The target is a DUF559 domain-containing protein from Robertkochia marina.

Target sequence: MWKGANQQTFLKARELRRHTTESESVMKTLLNSNQFKAYKFRYQHPLGIYIVDFYSHRLQLVIEVDGEYHNTKKQIEFDNKRTEFLEYHNLKVIRFSNRMVLNNIKQVELALRSLIENNFPSAL

Starting nanobody, numbered sequentially along the chain: QVQLVESGGGLVQAGGSLRLSCAASGFTYPITFDYWYRQAPGKEREWVAAILVVTGFTEYADSVKGRFTISRDNAKNTVYLQMNSLKPEDTAVYYCYVDNLGDYWGQGTQVTVSA

Here is the predicted structure of the unmutated complex.
């Protein structure tokens, strides 16, 4: 049972994880809405050794909801390797902060519409 | 080839101002997000500000809110960081970062704020 200084670290980790889960739920709701449901974004989709937050095969698009504004050197290197892997497989990646998703979902909606319109192949 | 070129760093007295620029070139798609990060000696890199290009929406770290302003000239594909009321604790290497279907970092520009 961890107490004292470890308890403070544990409580911080729980709170951060809870906000990440909330933002992913909000994003999932947006992506299942009428304007995006046709792209069939899959939640927590496996791609190689990685699991991505949201994936649309039709768009070849990965959406990540990042929980951090403060990047450590190790986390930056991990994120770079993940991005290199996804780009090597011709997947496009866009990241939104938890903050933006939780507090400014309309901005996320507008950004996604613009990004998809600019990058969606002529179809049908 | 993608290039991010920062400029505008330097030495300034506390209470002063600096304007950083980051000119972006070589992107195939329109830039979606511009960010500023900074790294002080012996510390981890930290996020400072972000702008969503399509809407102009901005966010700031609590430590700089009200003092720093991120902005963009879309015609020049250049993002700016106006830094006012500078404090010695703002001393760091400042990096521009672009999240545009990939991760792109500039090489950084030094900002030093003397007491």
């Amino acid at each position: 049972m961890w107490k004292g200084a470890n308890q403070q670290t544990f409580l911080k980790a729980r709170e951060l994880r809870r906000h990440t889960t909330e933002s992913e739920s909000v994003m999932k709701t947006l992506l299942n809405s009428n304007q995006f449901k046709a792209y069939k974004f899959r939640y927590q989709h496996p791609l190689g050794i990685y699991i991505v937050d949201f994936y649309s095969h039709r768009l070849q698009l990965v959406i990540e909801v990042d929980g951090e504004y403060h990047n450590t050197k190790k986390q930056i290197e991990f994120d770079n390797k993940r991005t290199e892997f996804l780009e090597y497989h011709n997947l496009k990646v866009i990241r939104f902060s938890n903050r933006m998703v939780l507090n400014n979902i309309k901005q996320v909606e507008l950004a996604l519409r613009s990004l998809i319109e600019n990058n969606f192949p002529s179809a049908l | 080839q993608v290039q991010l070129v920062e400029s505008g760093g330097g030495l300034v007295q506390a209470g002063g101002s600096l304007r950083l620029s980051c000119a972006a070139s070589g992107f195939t798609y329109p830039i979606t997000f511009d960010y500023w990060y900074r790294q002080a000696p012996g510390k981890e890199r930290e996020w400072v500000a972000a702008i969503l290009v399509v809407t102009g929406f901005t966010e700031y770290a609590d430590s700089v809110k009200g003092r720093f302003t991120i902005s963009r000239d879309n015609a020049k594909n250049t993002v700016y960081l106006q830094m006012n009321s500078l404090k010695p604790e703002d001393t760091a290497v400042y990096y521009c970062y672009v999240d545009n279907l990939g991760d792109y970092w500039g090489q950084g520009t030094q900002v030093t704020v003397s007491a």

Every structure and every effect on binding described here comes from computational prediction, not from measurement.

What happens with D99Q, in the binder's CDR3, where Asp99 hydrogen-bonds to the backbone of the target's Arg95? Predicted binding is improved. Gln99 keeps that bond and also packs against the target's Ile94 and Arg95, so its extra length probably lets it cover more surface. This mutant becomes the parent, the design on which further mutations are made.

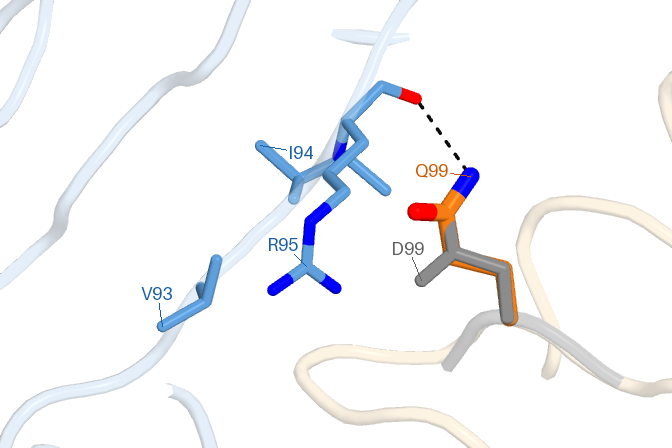
D99Q beside Val93, Ile94 and Arg95, with the old side chain gray, the new one orange and the target's residues blue. The close-ups each come from a single predicted structure, whose polar contacts are dashed; the text follows the consensus of the predictions, so the two can differ.

Thr32 in CDR1 rests against the target's Ile94, so what does T32I do? The mutation is expected to help. Ile32 touches both Ile94 and Leu115 of the target, although the binder's Leu101 loses its own contact with Leu115. Replacing a hydroxyl with hydrocarbon likely suits these nonpolar neighbors, and Ile32 is carried forward.

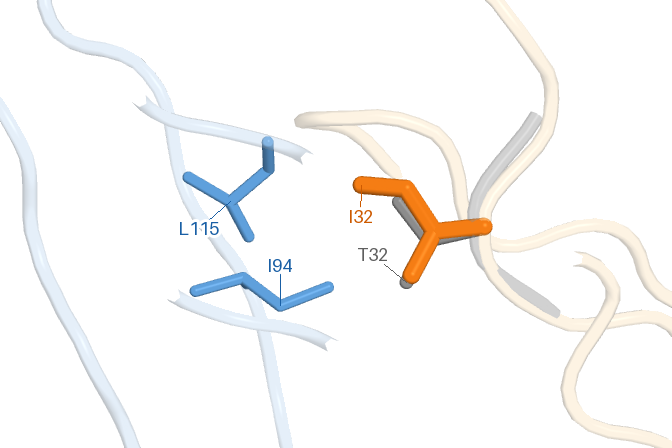
T32I with the target's Ile94 and Leu115.

How about T55S in CDR2, where Thr55 hydrogen-bonds to the target's Gln107 and packs against Gln107 and Leu110? Predicted binding is essentially unchanged. Serine preserves the hydrogen bond and gives up the packing, while the binder's Val54 picks up Leu110. The threonine methyl therefore seems dispensable, but with no clear gain the parent keeps Thr55.

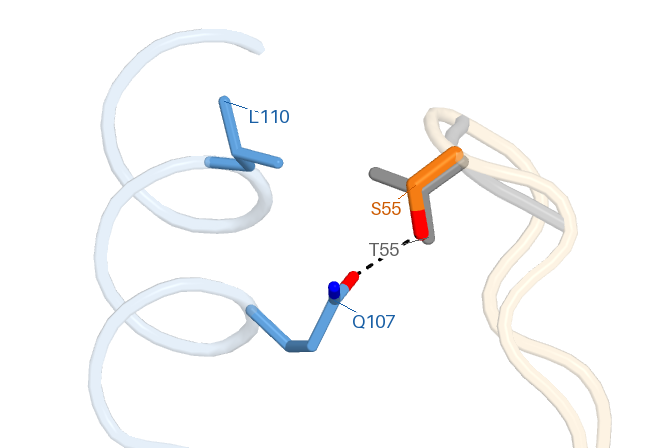
T55S with the target's Gln107 and Leu110.

In CDR3, Leu101 lies against the target's Lys92, Asn119 and Phe120. What follows from L101Q? The mutant is predicted to bind much more weakly and is set aside. Gln101 retains only Lys92, and the binder's Phe33 and Gln99 both lose the target's Ile94. A new hydrogen bond from the Gly102 backbone to the target's Glu87 does not compensate. An amide is probably a poor substitute for leucine beside a phenyl ring.

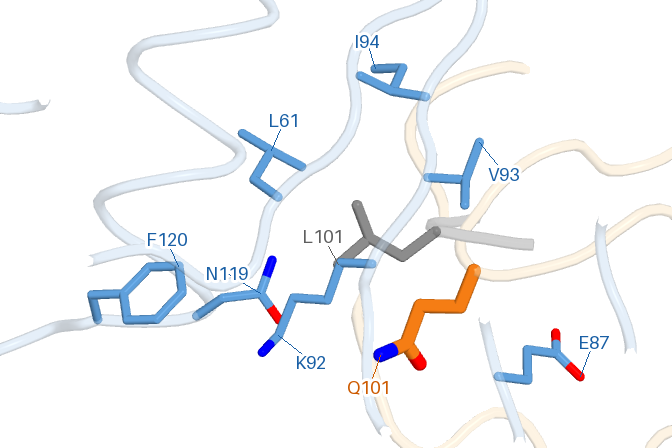
L101Q among target residues including Glu87, Lys92, Asn119 and Phe120.

What if F57I puts a branched aliphatic side chain in CDR2, where Phe57 covers the target's Met100, Asn104 and Gln107? Predicted binding is sharply reduced, so Phe57 stays. Isoleucine still meets Met100 and Gln107 but misses Asn104. Being hydrophobic is apparently not enough here, and the breadth of the flat ring may be what matters.

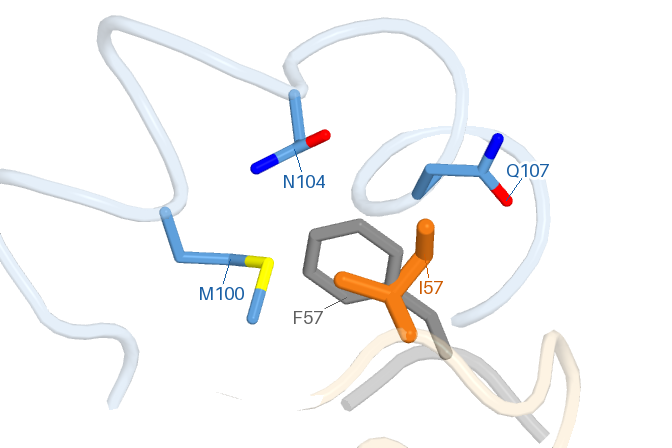
F57I with the target's Met100, Asn104 and Gln107.

Tyr97, at the base of CDR3, only grazes the target's Arg95. What should we expect from Y97P? It is expected to hurt badly and is dropped. The mutant cannot be placed on the target with any confidence, so there are no new contacts to read. Proline lacks a backbone NH and restricts the chain, which may disturb the strand that supports the loop.

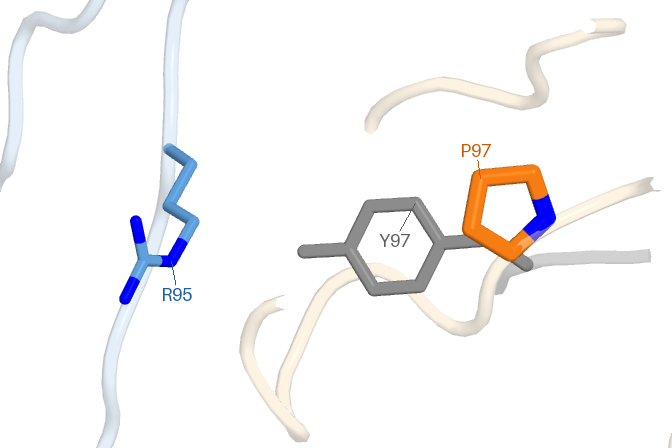
Y97P near the target's Arg95.

And what of P30D, which replaces a CDR1 proline that sits against the target's Asn118? Predicted binding stays about the same. Asp30 just brushes the target's Asn118 and Asn119, suggesting a peripheral position where the proline's contact contributes little. The parent retains Pro30.

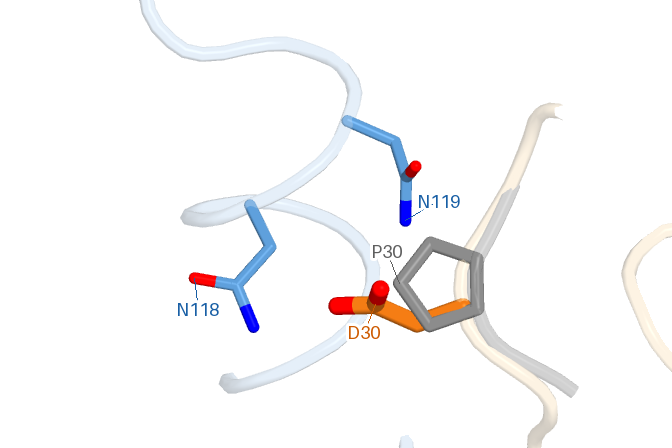
P30D with the target's Asn118 and Asn119.

The binder's Gln99 packs against the target's Ile94 and Arg95 and bonds to the Arg95 backbone. How does Q99N, shorter by a methylene, compare? Predicted binding falls steeply, and Gln99 remains. Asn99 keeps both interactions with Arg95 but does not reach Ile94, just as the original aspartate did not. This suggests that glutamine's advantage lies in its reach, and that removing the negative charge is not sufficient.

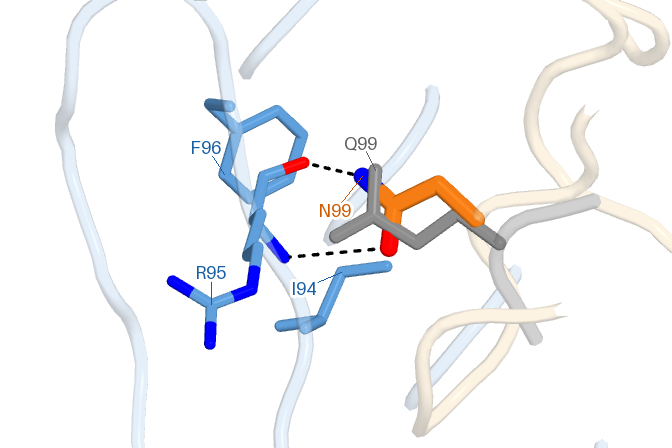
Q99N with the target's Ile94, Arg95 and Phe96.

Back at the binder's Leu101, with its contacts to the target's Lys92, Asn119 and Phe120, what does L101T bring? This mutant is predicted to bind more weakly and is not kept. Thr101 touches the target's Lys92 and Leu115 and forms a main-chain hydrogen bond with Val93, but Asn119 and Phe120 are lost. The smaller, more polar side chain likely fills the site less well.

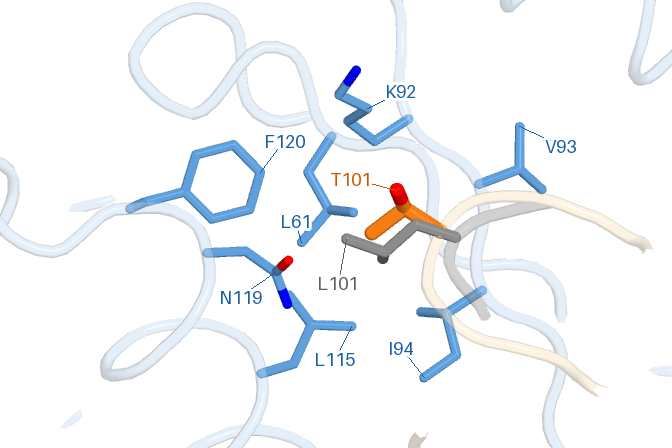
L101T among target residues including Lys92, Val93, Leu115, Asn119 and Phe120.

What does F57E do, placing a carboxylate where the CDR2 ring meets the target's Met100, Asn104 and Gln107? Predicted binding is greatly reduced, and the parent stands. No reliable arrangement of the complex emerges. A plausible reading, consistent with the isoleucine mutant, is that losing the ring is costly, and a charge against methionine may add to that cost.

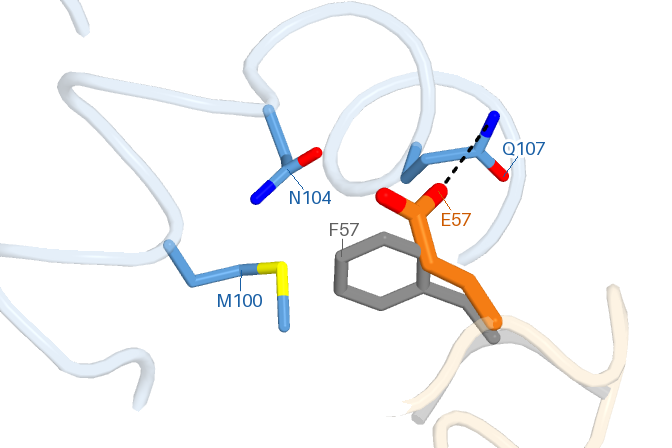
F57E with the target's Met100, Asn104 and Gln107.

Glu59 in CDR2 hydrogen-bonds to the target's Tyr69 and lies along Arg99. Where does E59S take us? The mutation is expected to hurt considerably, so Glu59 is retained. Ser59 loses the Tyr69 bond and hardly reaches Arg99, and the binder's Phe33 slips off the target's Ile94. Serine is probably too short for these partners, and it also removes a negative charge near an arginine.

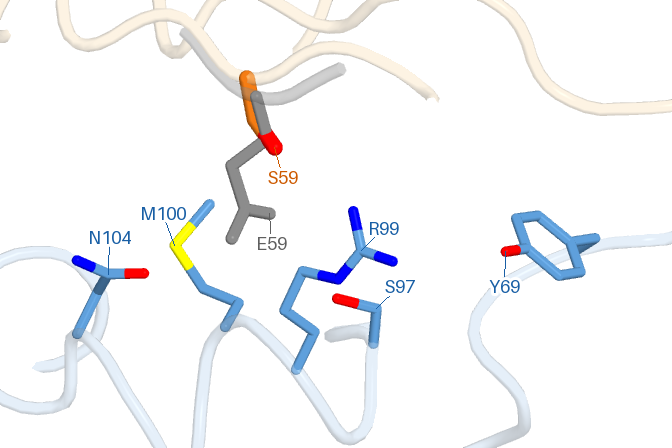
E59S among target residues including Tyr69, Arg99 and Met100.

How does L101N fare in place of the CDR3 leucine that touches the target's Lys92, Asn119 and Phe120? Predicted binding is reduced, and leucine stays. Asn101 keeps Lys92 and hydrogen-bonds to the target's Val93 backbone, while the binder's Gly102 backbone bonds to Glu87 and Phe33 loses Ile94. All the polar replacements tried here give up Asn119 and Phe120, which points to a need for nonpolar bulk. Bonding to Val93 may explain why asparagine and threonine cost less than glutamine.

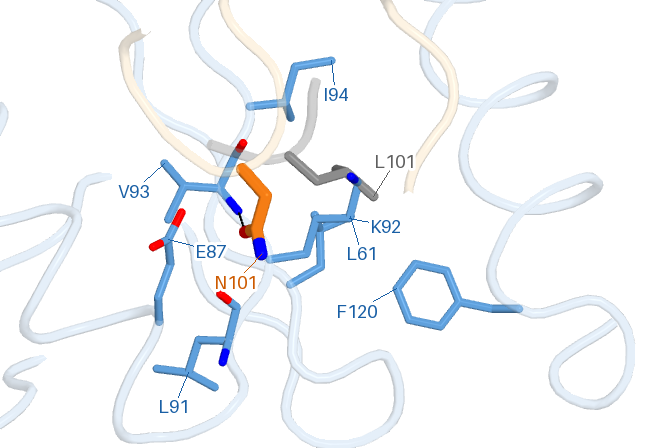
L101N among target residues including Glu87, Lys92, Val93 and Phe120.

In CDR1, Tyr29 leans on the target's Asn119. What is the effect of Y29R? The mutant is predicted to bind more tightly and becomes the parent. Arg29 packs against the target's Lys92, bringing like charges together, so its own contacts do not readily explain the gain. The benefit may be indirect, since the binder's Leu101 regains a main-chain hydrogen bond with the target's Val93 and contact with Leu115. Those same contacts appear in the much weaker Q99N mutant, however, so they guarantee nothing.

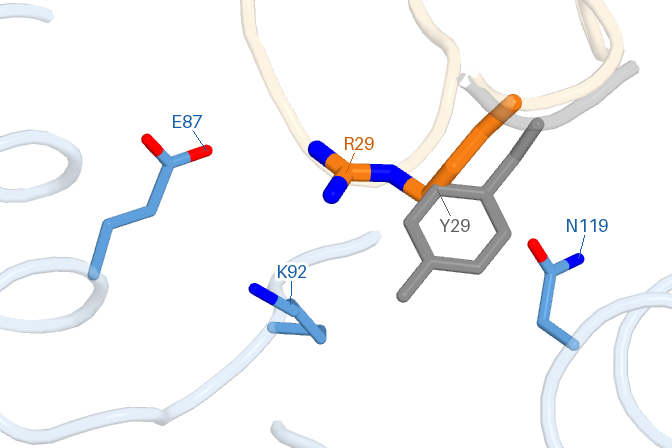
Y29R with the target's Glu87, Lys92 and Asn119.

What comes of L52F, which enlarges a CDR2 leucine lying against the target's Gln107 and Ala111? Predicted binding is strongly reduced, so Leu52 stays. Phe52 keeps Gln107 but trades Ala111 for the target's Met100, which the binder's Phe33 and Phe57 both lose. The bond from Leu101 to the target's Val93 also disappears. The new ring seems to crowd out its neighbors, and gains elsewhere, including a salt bridge from Glu59 to the target's Arg99, do not make up for it.

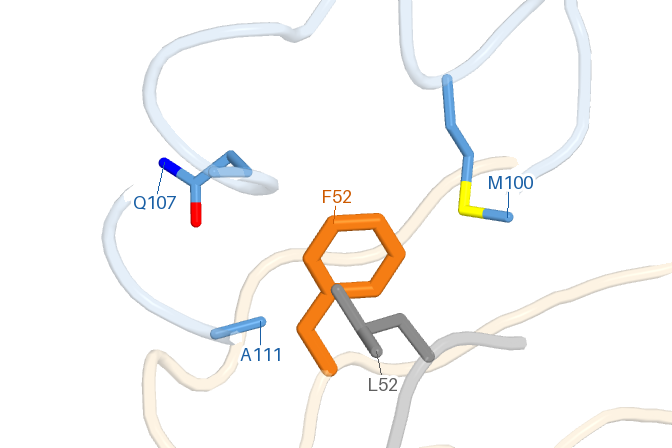
L52F with the target's Met100, Gln107 and Ala111.

Gly102 in CDR3 makes only glancing contact with the target's Glu87 and Val93. What happens when G102Y gives it a side chain? The change is expected to hurt and is not adopted. Tyr102 does pack against Glu87, but the binder's Asp103 loses its hydrogen bond to the target's Thr83, and framework Tyr37 loses the target's Tyr69. Glycine's small size or flexibility may be what lets the loop settle.

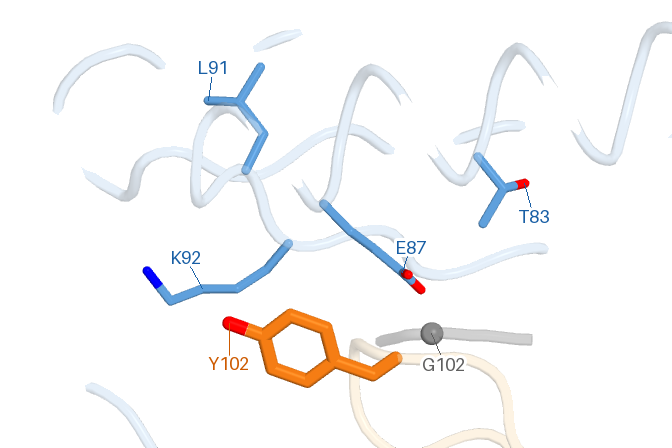
G102Y with the target's Thr83, Glu87, Leu91 and Lys92.

Phe33 in CDR1 spans the target's Ile94, Phe96 and Met100. What does F33I do there? This mutant is predicted to bind far more weakly and is discarded. Ile33 reaches only Phe96, and elsewhere the binder's Tyr37 loses the target's Tyr69 while Leu101 loses its bond to Val93. The ring probably bridges a hydrophobic patch too wide for isoleucine.

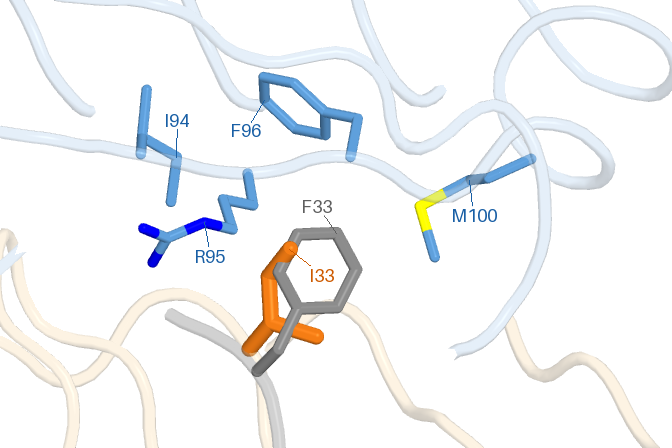
F33I with the target's Ile94, Arg95, Phe96 and Met100.

The best design overall carries D99Q, T32I and Y29R. It has a confidently modelled interface and is predicted to bind much more tightly than the starting nanobody.

Final sequence: QVQLVESGGGLVQAGGSLRLSCAASGFTRPIIFDYWYRQAPGKEREWVAAILVVTGFTEYADSVKGRFTISRDNAKNTVYLQMNSLKPEDTAVYYCYVQNLGDYWGQGTQVTVSA

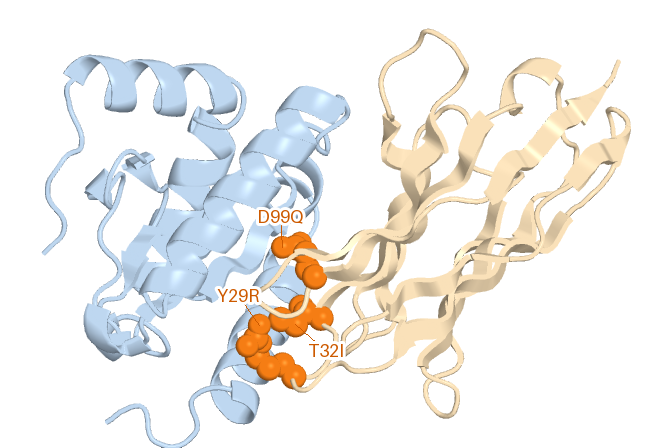
The whole final complex, with the target pale blue, the binder pale orange and the side chains that differ from the start as orange spheres.

So what does this target want from a binder? The predictions favor nonpolar cover over its strand residues Ile94 and Phe96 and the neighboring helices. That means aromatic rings at binder positions 33 and 57, isoleucine at 32, leucine at 101, and leucine rather than phenylalanine at 52.

They also favor polar side chains with enough reach: Gln99 to pack on the target's Ile94 while bonding to the Arg95 backbone, and Glu59 to meet the target's Tyr69 and Arg99. Arginine is preferred to tyrosine at binder position 29, for uncertain reasons, while positions 30 and 55 tolerate the changes tried. The predictions argue against shortening the side chains at 59 and 99, making 101 polar, giving up either ring, putting proline at 97 or adding bulk at 102.